Improving a minibinder against a bacterial carboxymuconolactone decarboxylase-like domain-containing protein

Target sequence: MAIISSLEKEQVPEIARQIYEDFEKTGKKVPEWVKVMAHRPEILKEFYELFKTIMAKGVVSPKLKWKIAYVISEANKCPFCVDVTTVMLKKMGASDEEIKEAKELKNLTEKEKETIELVKEVTEKANVCTPELFEKMKEDFSEPEIVEIVSIIGLFNYINRFNNTFCILPE

Starting binder: SLKERLYNALLAALKKAIEGDEELRKEVGDYAYVLFQAFGIDVSFDPDDPSSLTLDEEVDIDEFSEDDKETIEKMIEKLEEKIQ

Predicted starting complex, target first:
């Protein structure tokens, strides 16, 4: 049951329509969150561009970024985002066991463990940064990579809450 | 090259998918989406015309990190397995 109507491509202005076309050019359906957010097409445009900048570009490996996104989405209990991040990871070669291990903090590389511990700390607590977590991370990551990792936390907390609030579910 | 191998795997999968394999059609779309959303590699195709497949001319996969190239290789291998 939709709380907010899903707009179709013909109902949206050009700035939003280009985003619909990005999904369709690979044979994919346009996600419901796009169709809902398109009621504010400028918000959709800026969010989509930020999403691409953080997730599809940059300096952190895509597999690690999408593991981070998965862990956040599990912690926030966003079923749509858990499904999407699981598909992304599987297509990138992750096994079901590898995905479970990310959730459970088991059998991770040092980089993965450092990152996921930070992700859980920041997601679960509303307090000031824990500087000692960054001491080890700075040995294994550049400052641009660390900024990008923290940016993913903000991004996925945003979209997890958007989808949960509007009851956007996997199909 | 890895880019050429990726293109050939996507093309072969699309050709097989139009023979009536709707699950493979969905899988090719999913892989193309992952390439775009995770790696910034632009992929486009008409699902009913495999010759329409385009793979981003400007991306240089050889400049990717060794870990990222390995991930793309695994994606190619999985796609090739679905083609047989």
């Amino acid at each position: 049951m939709a709380i907010i109507s899903s707009l179709e491509k013909e109902q949206v202005p050009e700035i939003a329509r280009q985003i619909y076309e990005d999904f369709e050019k690979t044979g994919k359906k346009v996600p419901e969150w796009v169709k809902v957010m398109a009621h504010r097409p400028e918000i959709l445009k800026e969010f989509y561009e930020l999403f691409k900048t953080i997730m599809a570009k940059g300096v952190v490996s895509p597999k690690l970024k999408w593991k981070i996104a998965y862990v956040i989405s599990e912690a926030n209990k966003c079923p749509f985002c858990v499904d999407v991040t699981t598909v992304m990871l599987k297509k990138m070669g992750a096994s079901d066991e590898e995905i479970k291990e990310a959730k459970e903090l088991k059998n991770l590389t040092e980089k993965e463990k450092e990152t996921i511990e930070l992700v859980k700390e920041v997601t679960e607590k509303a307090n000031v940064c824990t500087p000692e977590l960054f001491e080890k991370m700075k040995e294994d990551f550049s400052e641009p990579e660390i900024v990008e990792i923290v940016s993913i936390i903000g991004l996925f907390n945003y979209i997890n809450r958007f989808n949960n609030t509007f009851c956007i579910l996997p199909e | 090259s890895l880019k050429e191998r990726l293109y050939n795997a996507l093309l072969a999968a699309l050709k097989k998918a139009i023979e009536g394999d709707e699950e493979l059609r969905k899988e090719v779309g999913d892989y193309a989406y992952v390439l775009f959303q995770a790696f910034g590699i632009d992929v486009s195709f008409d699902p009913d015309d495999p010759s329409s497949l385009t793979l981003d001319e400007e991306v240089d996969i050889d400049e990717f990190s060794e870990d990222d190239k390995e991930t793309i290789e695994k994606m190619i291998e999985k796609l090739e397995e679905k083609i047989q």

The structures here are computed, so read every effect on binding as a prediction, not a measurement.

Step 1. Q37R replaces Gln37 in the binder's second helix, which lies loosely against the target's Tyr48, Phe51, Met55, Ala56, Trp66 and Met88. Predicted affinity falls sharply, and the starting design remains the running best. The variant cannot be placed reliably on the target, probably because this largely nonpolar pocket is a poor home for a charge.

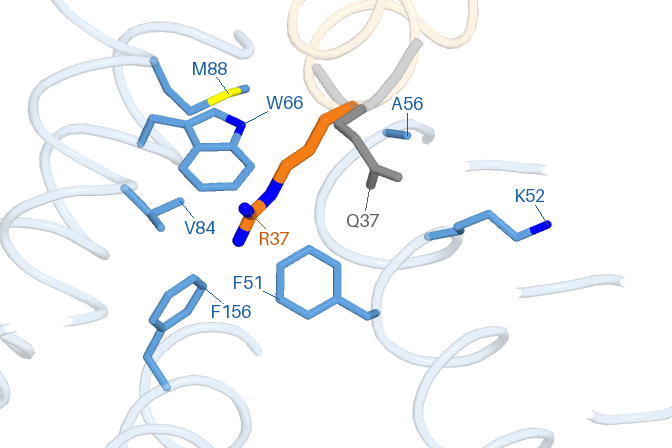
Q37R overlaid on the earlier pose near target Phe51, Trp66 and Met88, with the old side chain gray, the new one orange and target residues blue. Throughout, dashed lines are the polar contacts of just the one model drawn; the text follows the consensus of the predictions, so the two can differ.

Step 2. Q37F changes the same glutamine, and D68Y replaces a third-helix aspartate that grazes target Ser61 and Pro62. The pair is predicted to strengthen binding and becomes the running best. Phe37 nestles against target Phe23, Tyr48 and Phe51, with a backbone hydrogen bond to Ala56. Tyr68 lies along target Lys57, Ser61 and Pro62 and hydrogen-bonds to the backbone of Gly58 and Val60. Both rings plausibly fill underused space, though their contributions cannot be separated.

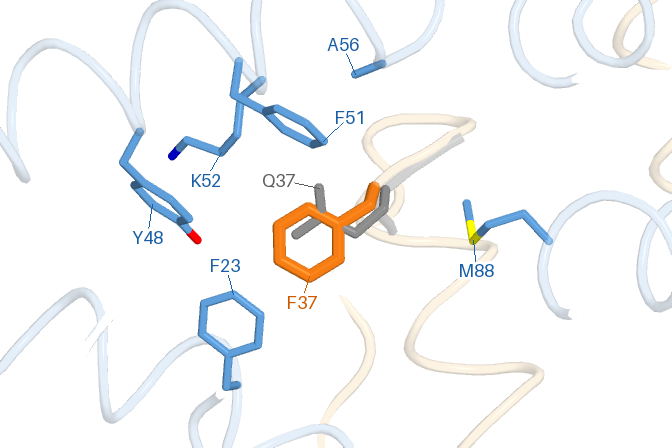
Q37F among target Phe23, Tyr48, Phe51 and Ala56.

Step 3. V34M alters a second-helix valine resting on target Met88, Lys91 and Met92, while V43W alters a loop valine at the fringe of target Lys25 and Thr26. The result is a large predicted loss. Met34 keeps the same partners, Trp43 only brushes Lys25, and binder Phe45 leaves target Thr26. The added bulk may disturb the fit at either site.

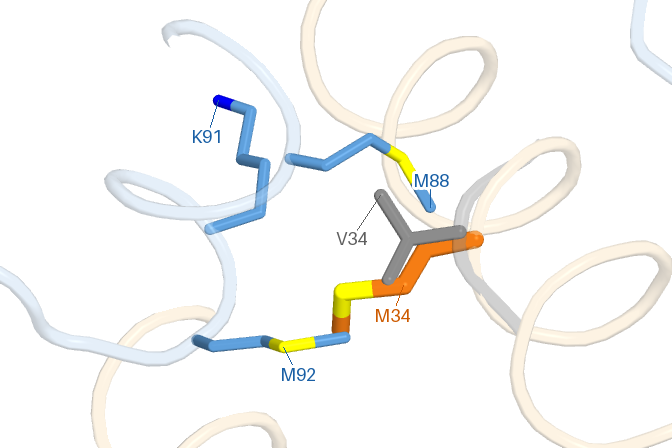
V34M beside target Met88, Lys91 and Met92.

Step 4. D30Q replaces a second-helix aspartate that forms salt bridges with target Lys28 and Lys91; D67V replaces a third-helix aspartate touching target Ser61. This variant ranks lower. Gln30 still hydrogen-bonds to Lys91 and Val67 additionally reaches target Pro62, but the salt bridges are gone, which is a likely cost.

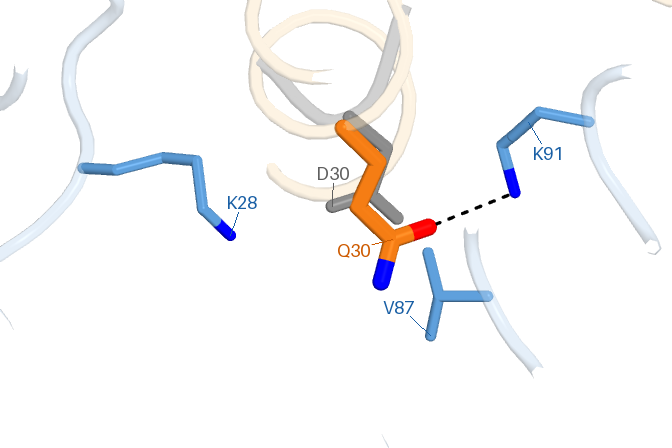
D30Q with target Lys28, Val87 and Lys91.

Step 5. F64I changes a binder loop phenylalanine that leans on target Lys57. It is predicted to weaken binding. Ile64 makes no lasting contact, and binder Phe37 and Ala38 lose their backbone hydrogen bonds to target Ala56 and Lys57. The ring may help hold that target loop against the second helix.

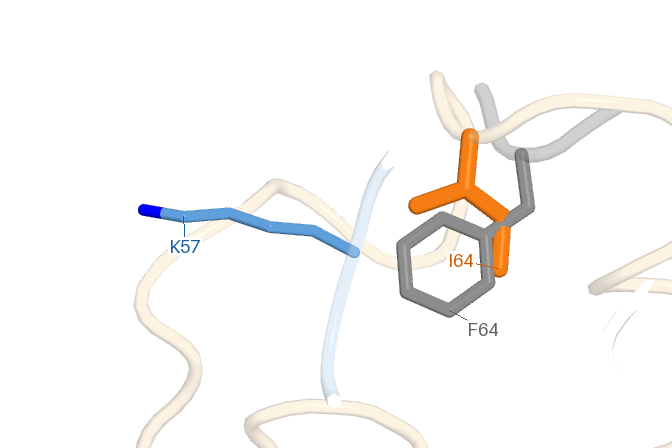
F64I next to target Lys57.

Step 6. V34F revisits the valine on target Met88, Lys91 and Met92, and F36K replaces a second-helix ring touching target Asp22, Lys25 and Lys52. Together they are predicted to be harmful. Phe34 finds no new partners, Lys36 makes only glancing contacts, and binder Asp30 loses its bridge to Lys91. Crowding at 34 or a positive charge near the target's lysines could be responsible.

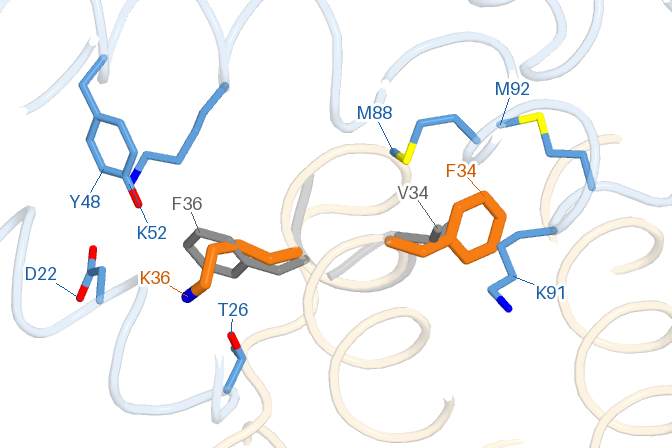
V34F and F36K with target Asp22, Lys52, Met88, Lys91 and Met92.

Step 7. K78Q replaces a third-helix lysine that has no stable target contact in the running best. Predicted affinity rises, and the substitution is kept. Gln78 hydrogen-bonds to the backbone of target Lys90. A neutral amide probably suits this spot better than another positive charge beside target Lys90 and Lys91.

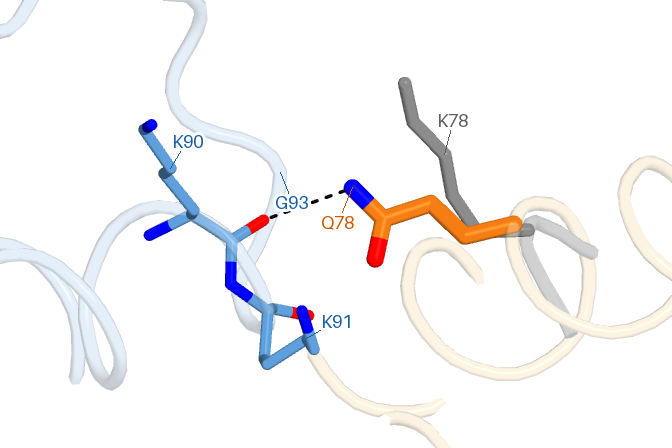
K78Q near target Lys90, Lys91 and Gly93.

Step 8. F36E changes only the ring lying against target Asp22 and Lys52. It is predicted to be harmless but no improvement, so Phe36 stays. Glu36 forms a salt bridge with target Lys25 while sitting near the like-charged Asp22. The new attraction may roughly offset that repulsion and the lost ring contacts.

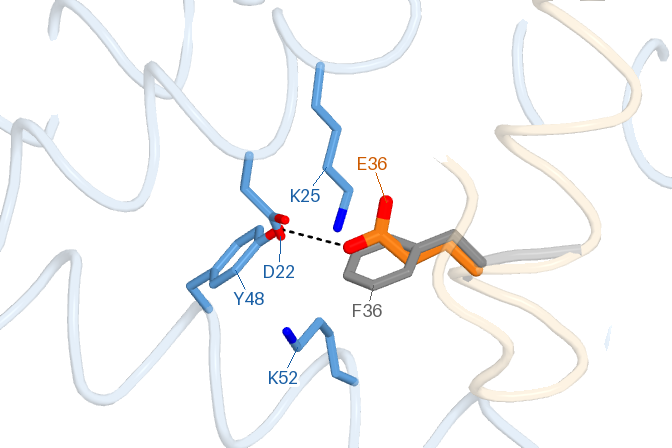
F36E among target Asp22, Lys25 and Lys52.

Step 9. V34D again replaces the valine on target Met88, Lys91 and Met92. With it comes F45Q, in a loop residue that touches target Thr26 and shares a backbone hydrogen bond with Lys25. The variant ranks far lower. Gln45 keeps those contacts and adds a hydrogen bond to the Thr26 backbone. Asp34 forms a salt bridge with Lys91, but binder Glu27 and Asp30 lose their hold on that lysine. A charge beside methionine may be costly, as may removing the Phe45 ring.

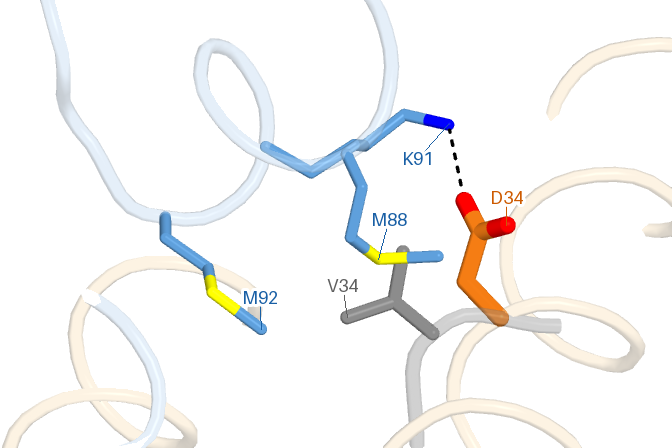
V34D facing target Met88, Lys91 and Met92.

Step 10. A38Q replaces a second-helix alanine that touches target Trp66 and has a backbone hydrogen bond to Lys57; V43P replaces the loop valine skirting target Lys25 and Thr26. The outcome is a predicted loss. Gln38 adds hydrogen bonds to Trp66 and the target's Met55 backbone, yet binder Ser44 slips off target Lys25 and Tyr68 off Ser61. Glutamine may be too large here, or proline may distort the loop.

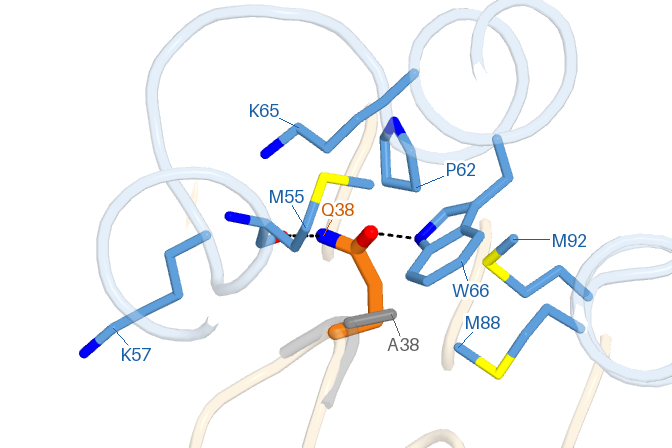
A38Q surrounded by target Met55, Lys57, Pro62 and Trp66.

Step 11. D67E lengthens the binder aspartate that touches target Ser61. Predicted affinity is essentially unchanged, and Asp67 is retained. Glutamate keeps the same charge and the same partner, so the extra length seems to offer nothing.

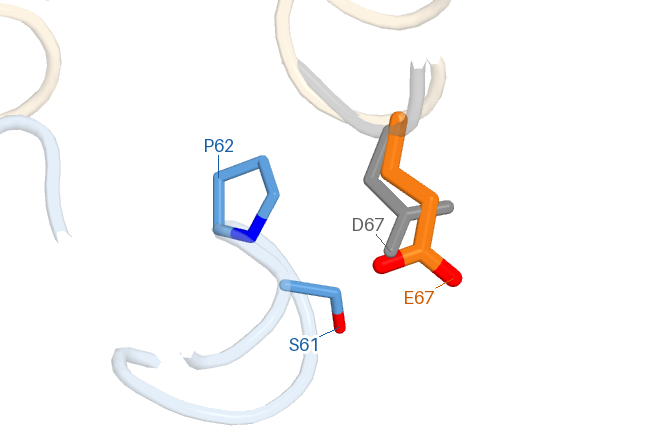
D67E beside target Ser61 and Pro62.

Step 12. Y31F removes the hydroxyl from a second-helix tyrosine resting against target Lys91. The variant ranks about level with the running best and is set aside. Phe31 keeps the contact, suggesting that the ring is enough for it.

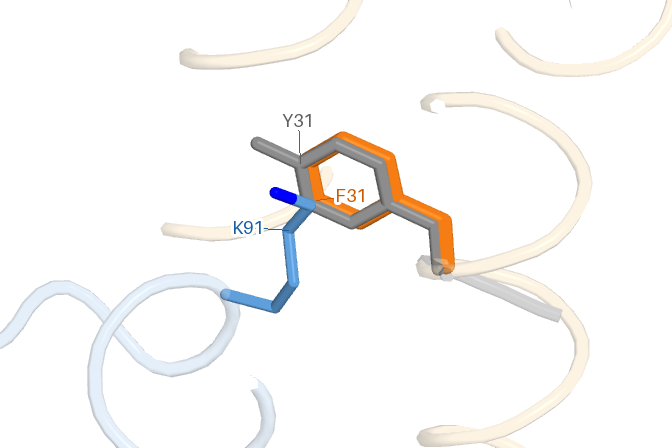
Y31F against target Lys91.

Step 13. E27K reverses a second-helix charge paired with target Lys91, and D42A removes a loop charge paired with target Lys25. They are predicted to weaken binding greatly. Lys27 now sits near a like charge, Ala42 has no lasting partner, and binder Ser44 also leaves Lys25. Poorer charge matching is the likely reason, though the two effects are not separated.

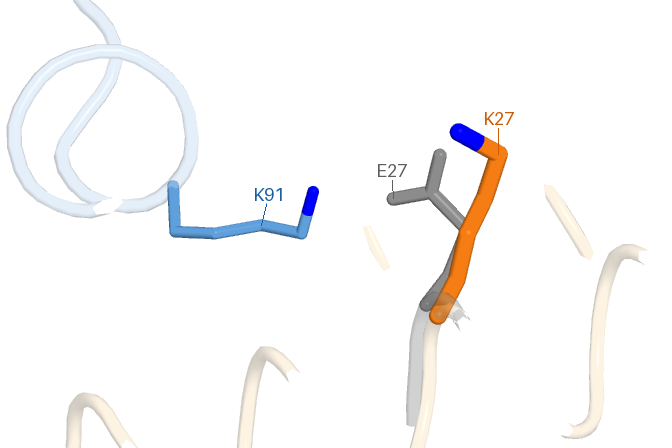
E27K near target Lys91.

Step 14. V34T puts a threonine in place of the valine on target Met88, Lys91 and Met92, while K82L replaces a third-helix lysine with no persistent target contact. The pair brings a predicted gain and becomes the running best. Thr34 keeps Met88 and Lys91, binder Phe39 and Met75 now meet Met92, and Gln78 adds a hydrogen bond to the Lys91 backbone. Threonine is valine-sized and uncharged, which may let its neighbors settle. Leu82 still makes no steady contact, but it could help indirectly by removing a positive charge.

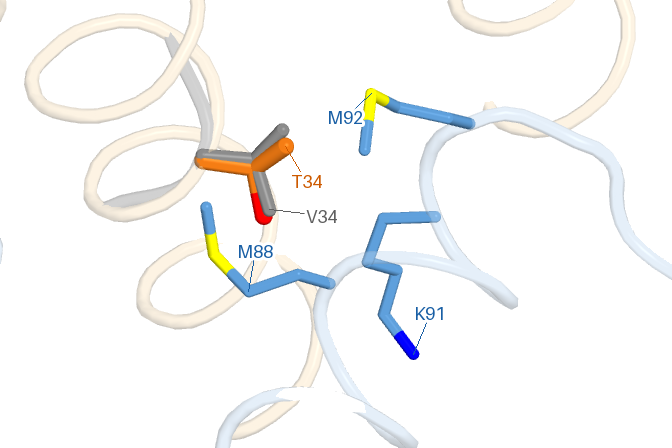
V34T with target Met88, Lys91 and Met92.

Step 15. K74Q replaces a third-helix lysine touching target Gly93. Predicted binding hardly moves, so Lys74 remains. Gln74 only skims target Lys63, Met92 and Gly93, while binder Thr34 and Ala38 gain contact with Met92. Neither side chain appears to contribute much at 74.

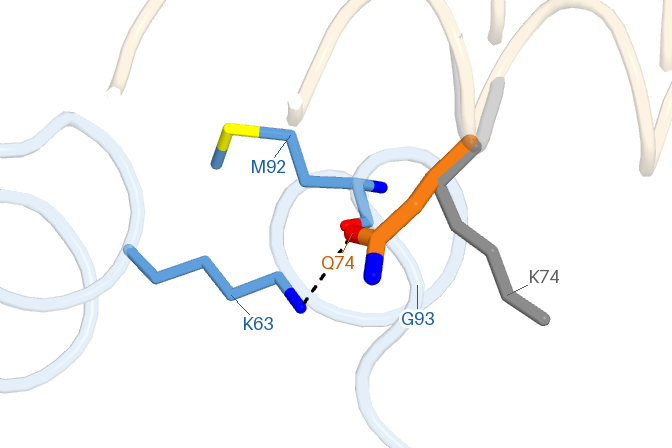
K74Q near target Lys63, Met92 and Gly93.

Step 16. Y33A removes a second-helix ring set among target Phe23, Lys28, Val84 and Met88, and D67G removes the side chain touching target Ser61. Predicted affinity falls steeply. No dependable bound arrangement emerges. Emptying the space that Tyr33 fills is a plausible cause, although glycine could also loosen the third helix.

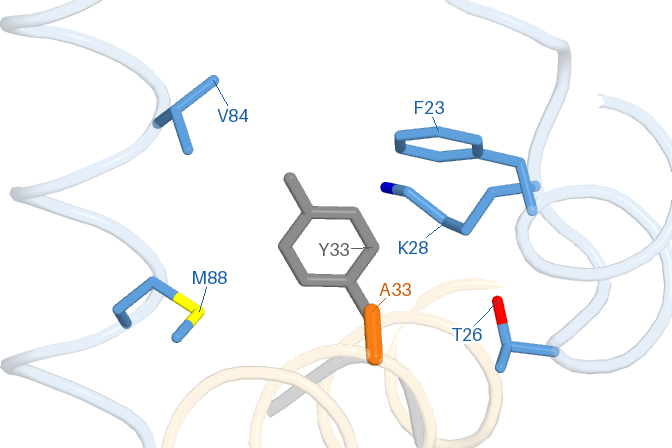
Y33A overlaid on the earlier pose among target Phe23, Lys28, Val84 and Met88.

Step 17. A32G trims a second-helix alanine touching target Thr26, and Y68R replaces the tyrosine lying along the target's Lys57 to Pro62 stretch. This pair is predicted to be very harmful. Gly32 loses its contact, and Arg68 ends up faintly touching Thr26 instead, implying a shifted pose. Binder Ala38 and Phe64 also lose Lys57. The missing tyrosine probably matters, but glycine may destabilize its helix too.

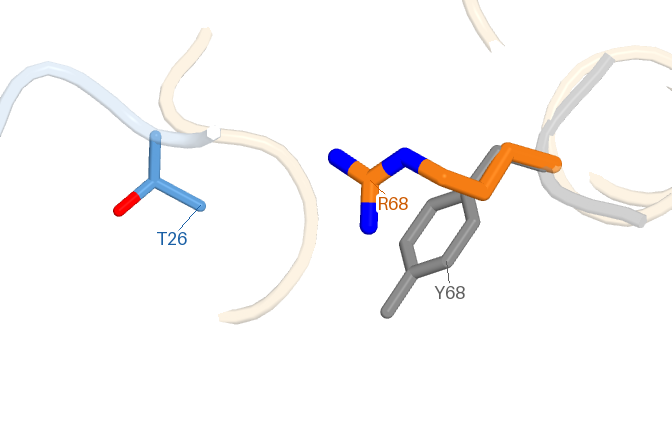
Y68R with target Thr26, the old binder overlaid on the new pose.

The best design overall comes from step 14 and carries V34T, Q37F, D68Y, K78Q and K82L. It ranks far higher than the start, and its interface is predicted with confidence.

Final binder: SLKERLYNALLAALKKAIEGDEELRKEVGDYAYTLFFAFGIDVSFDPDDPSSLTLDEEVDIDEFSEDYKETIEKMIEQLEELIQ

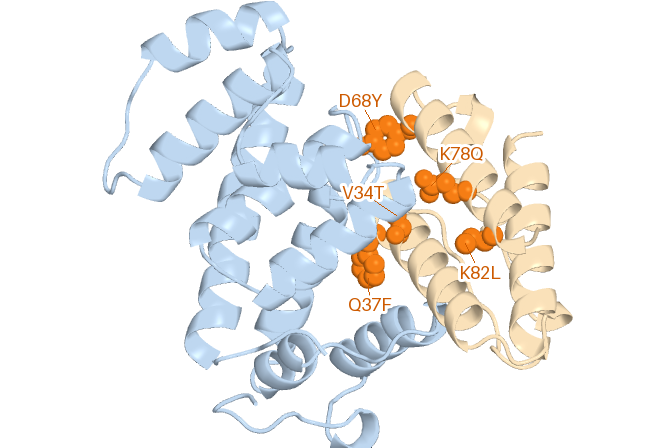
The final complex, with the target pale blue, the binder pale orange and the side chains that differ from the start as orange spheres.

For this target, the predictions favor aromatic side chains at the heart of the interface: binder Tyr33 and Phe37 against the nonpolar surface around target Phe23, Phe51 and Met88, and Phe64 and Tyr68 along the stretch from target Lys57 to Pro62. They favor acidic residues at binder positions 27, 30 and 42, facing target Lys91, Lys28 and Lys25, and a neutral hydrogen-bond donor at 78. Small, uncharged side chains appear to suit 34 and 38, while 31, 36, 67 and 74 tolerate some change.

The predictions argue against a positive charge in the pocket at 37 or beside the target's lysines, and against giving up the central rings. Bulk or charge at 34 and glycine in the helices also look risky, although these appear only in paired substitutions. Extra hydrogen bonds or salt bridges do not ensure a predicted gain when existing contacts are lost along the way.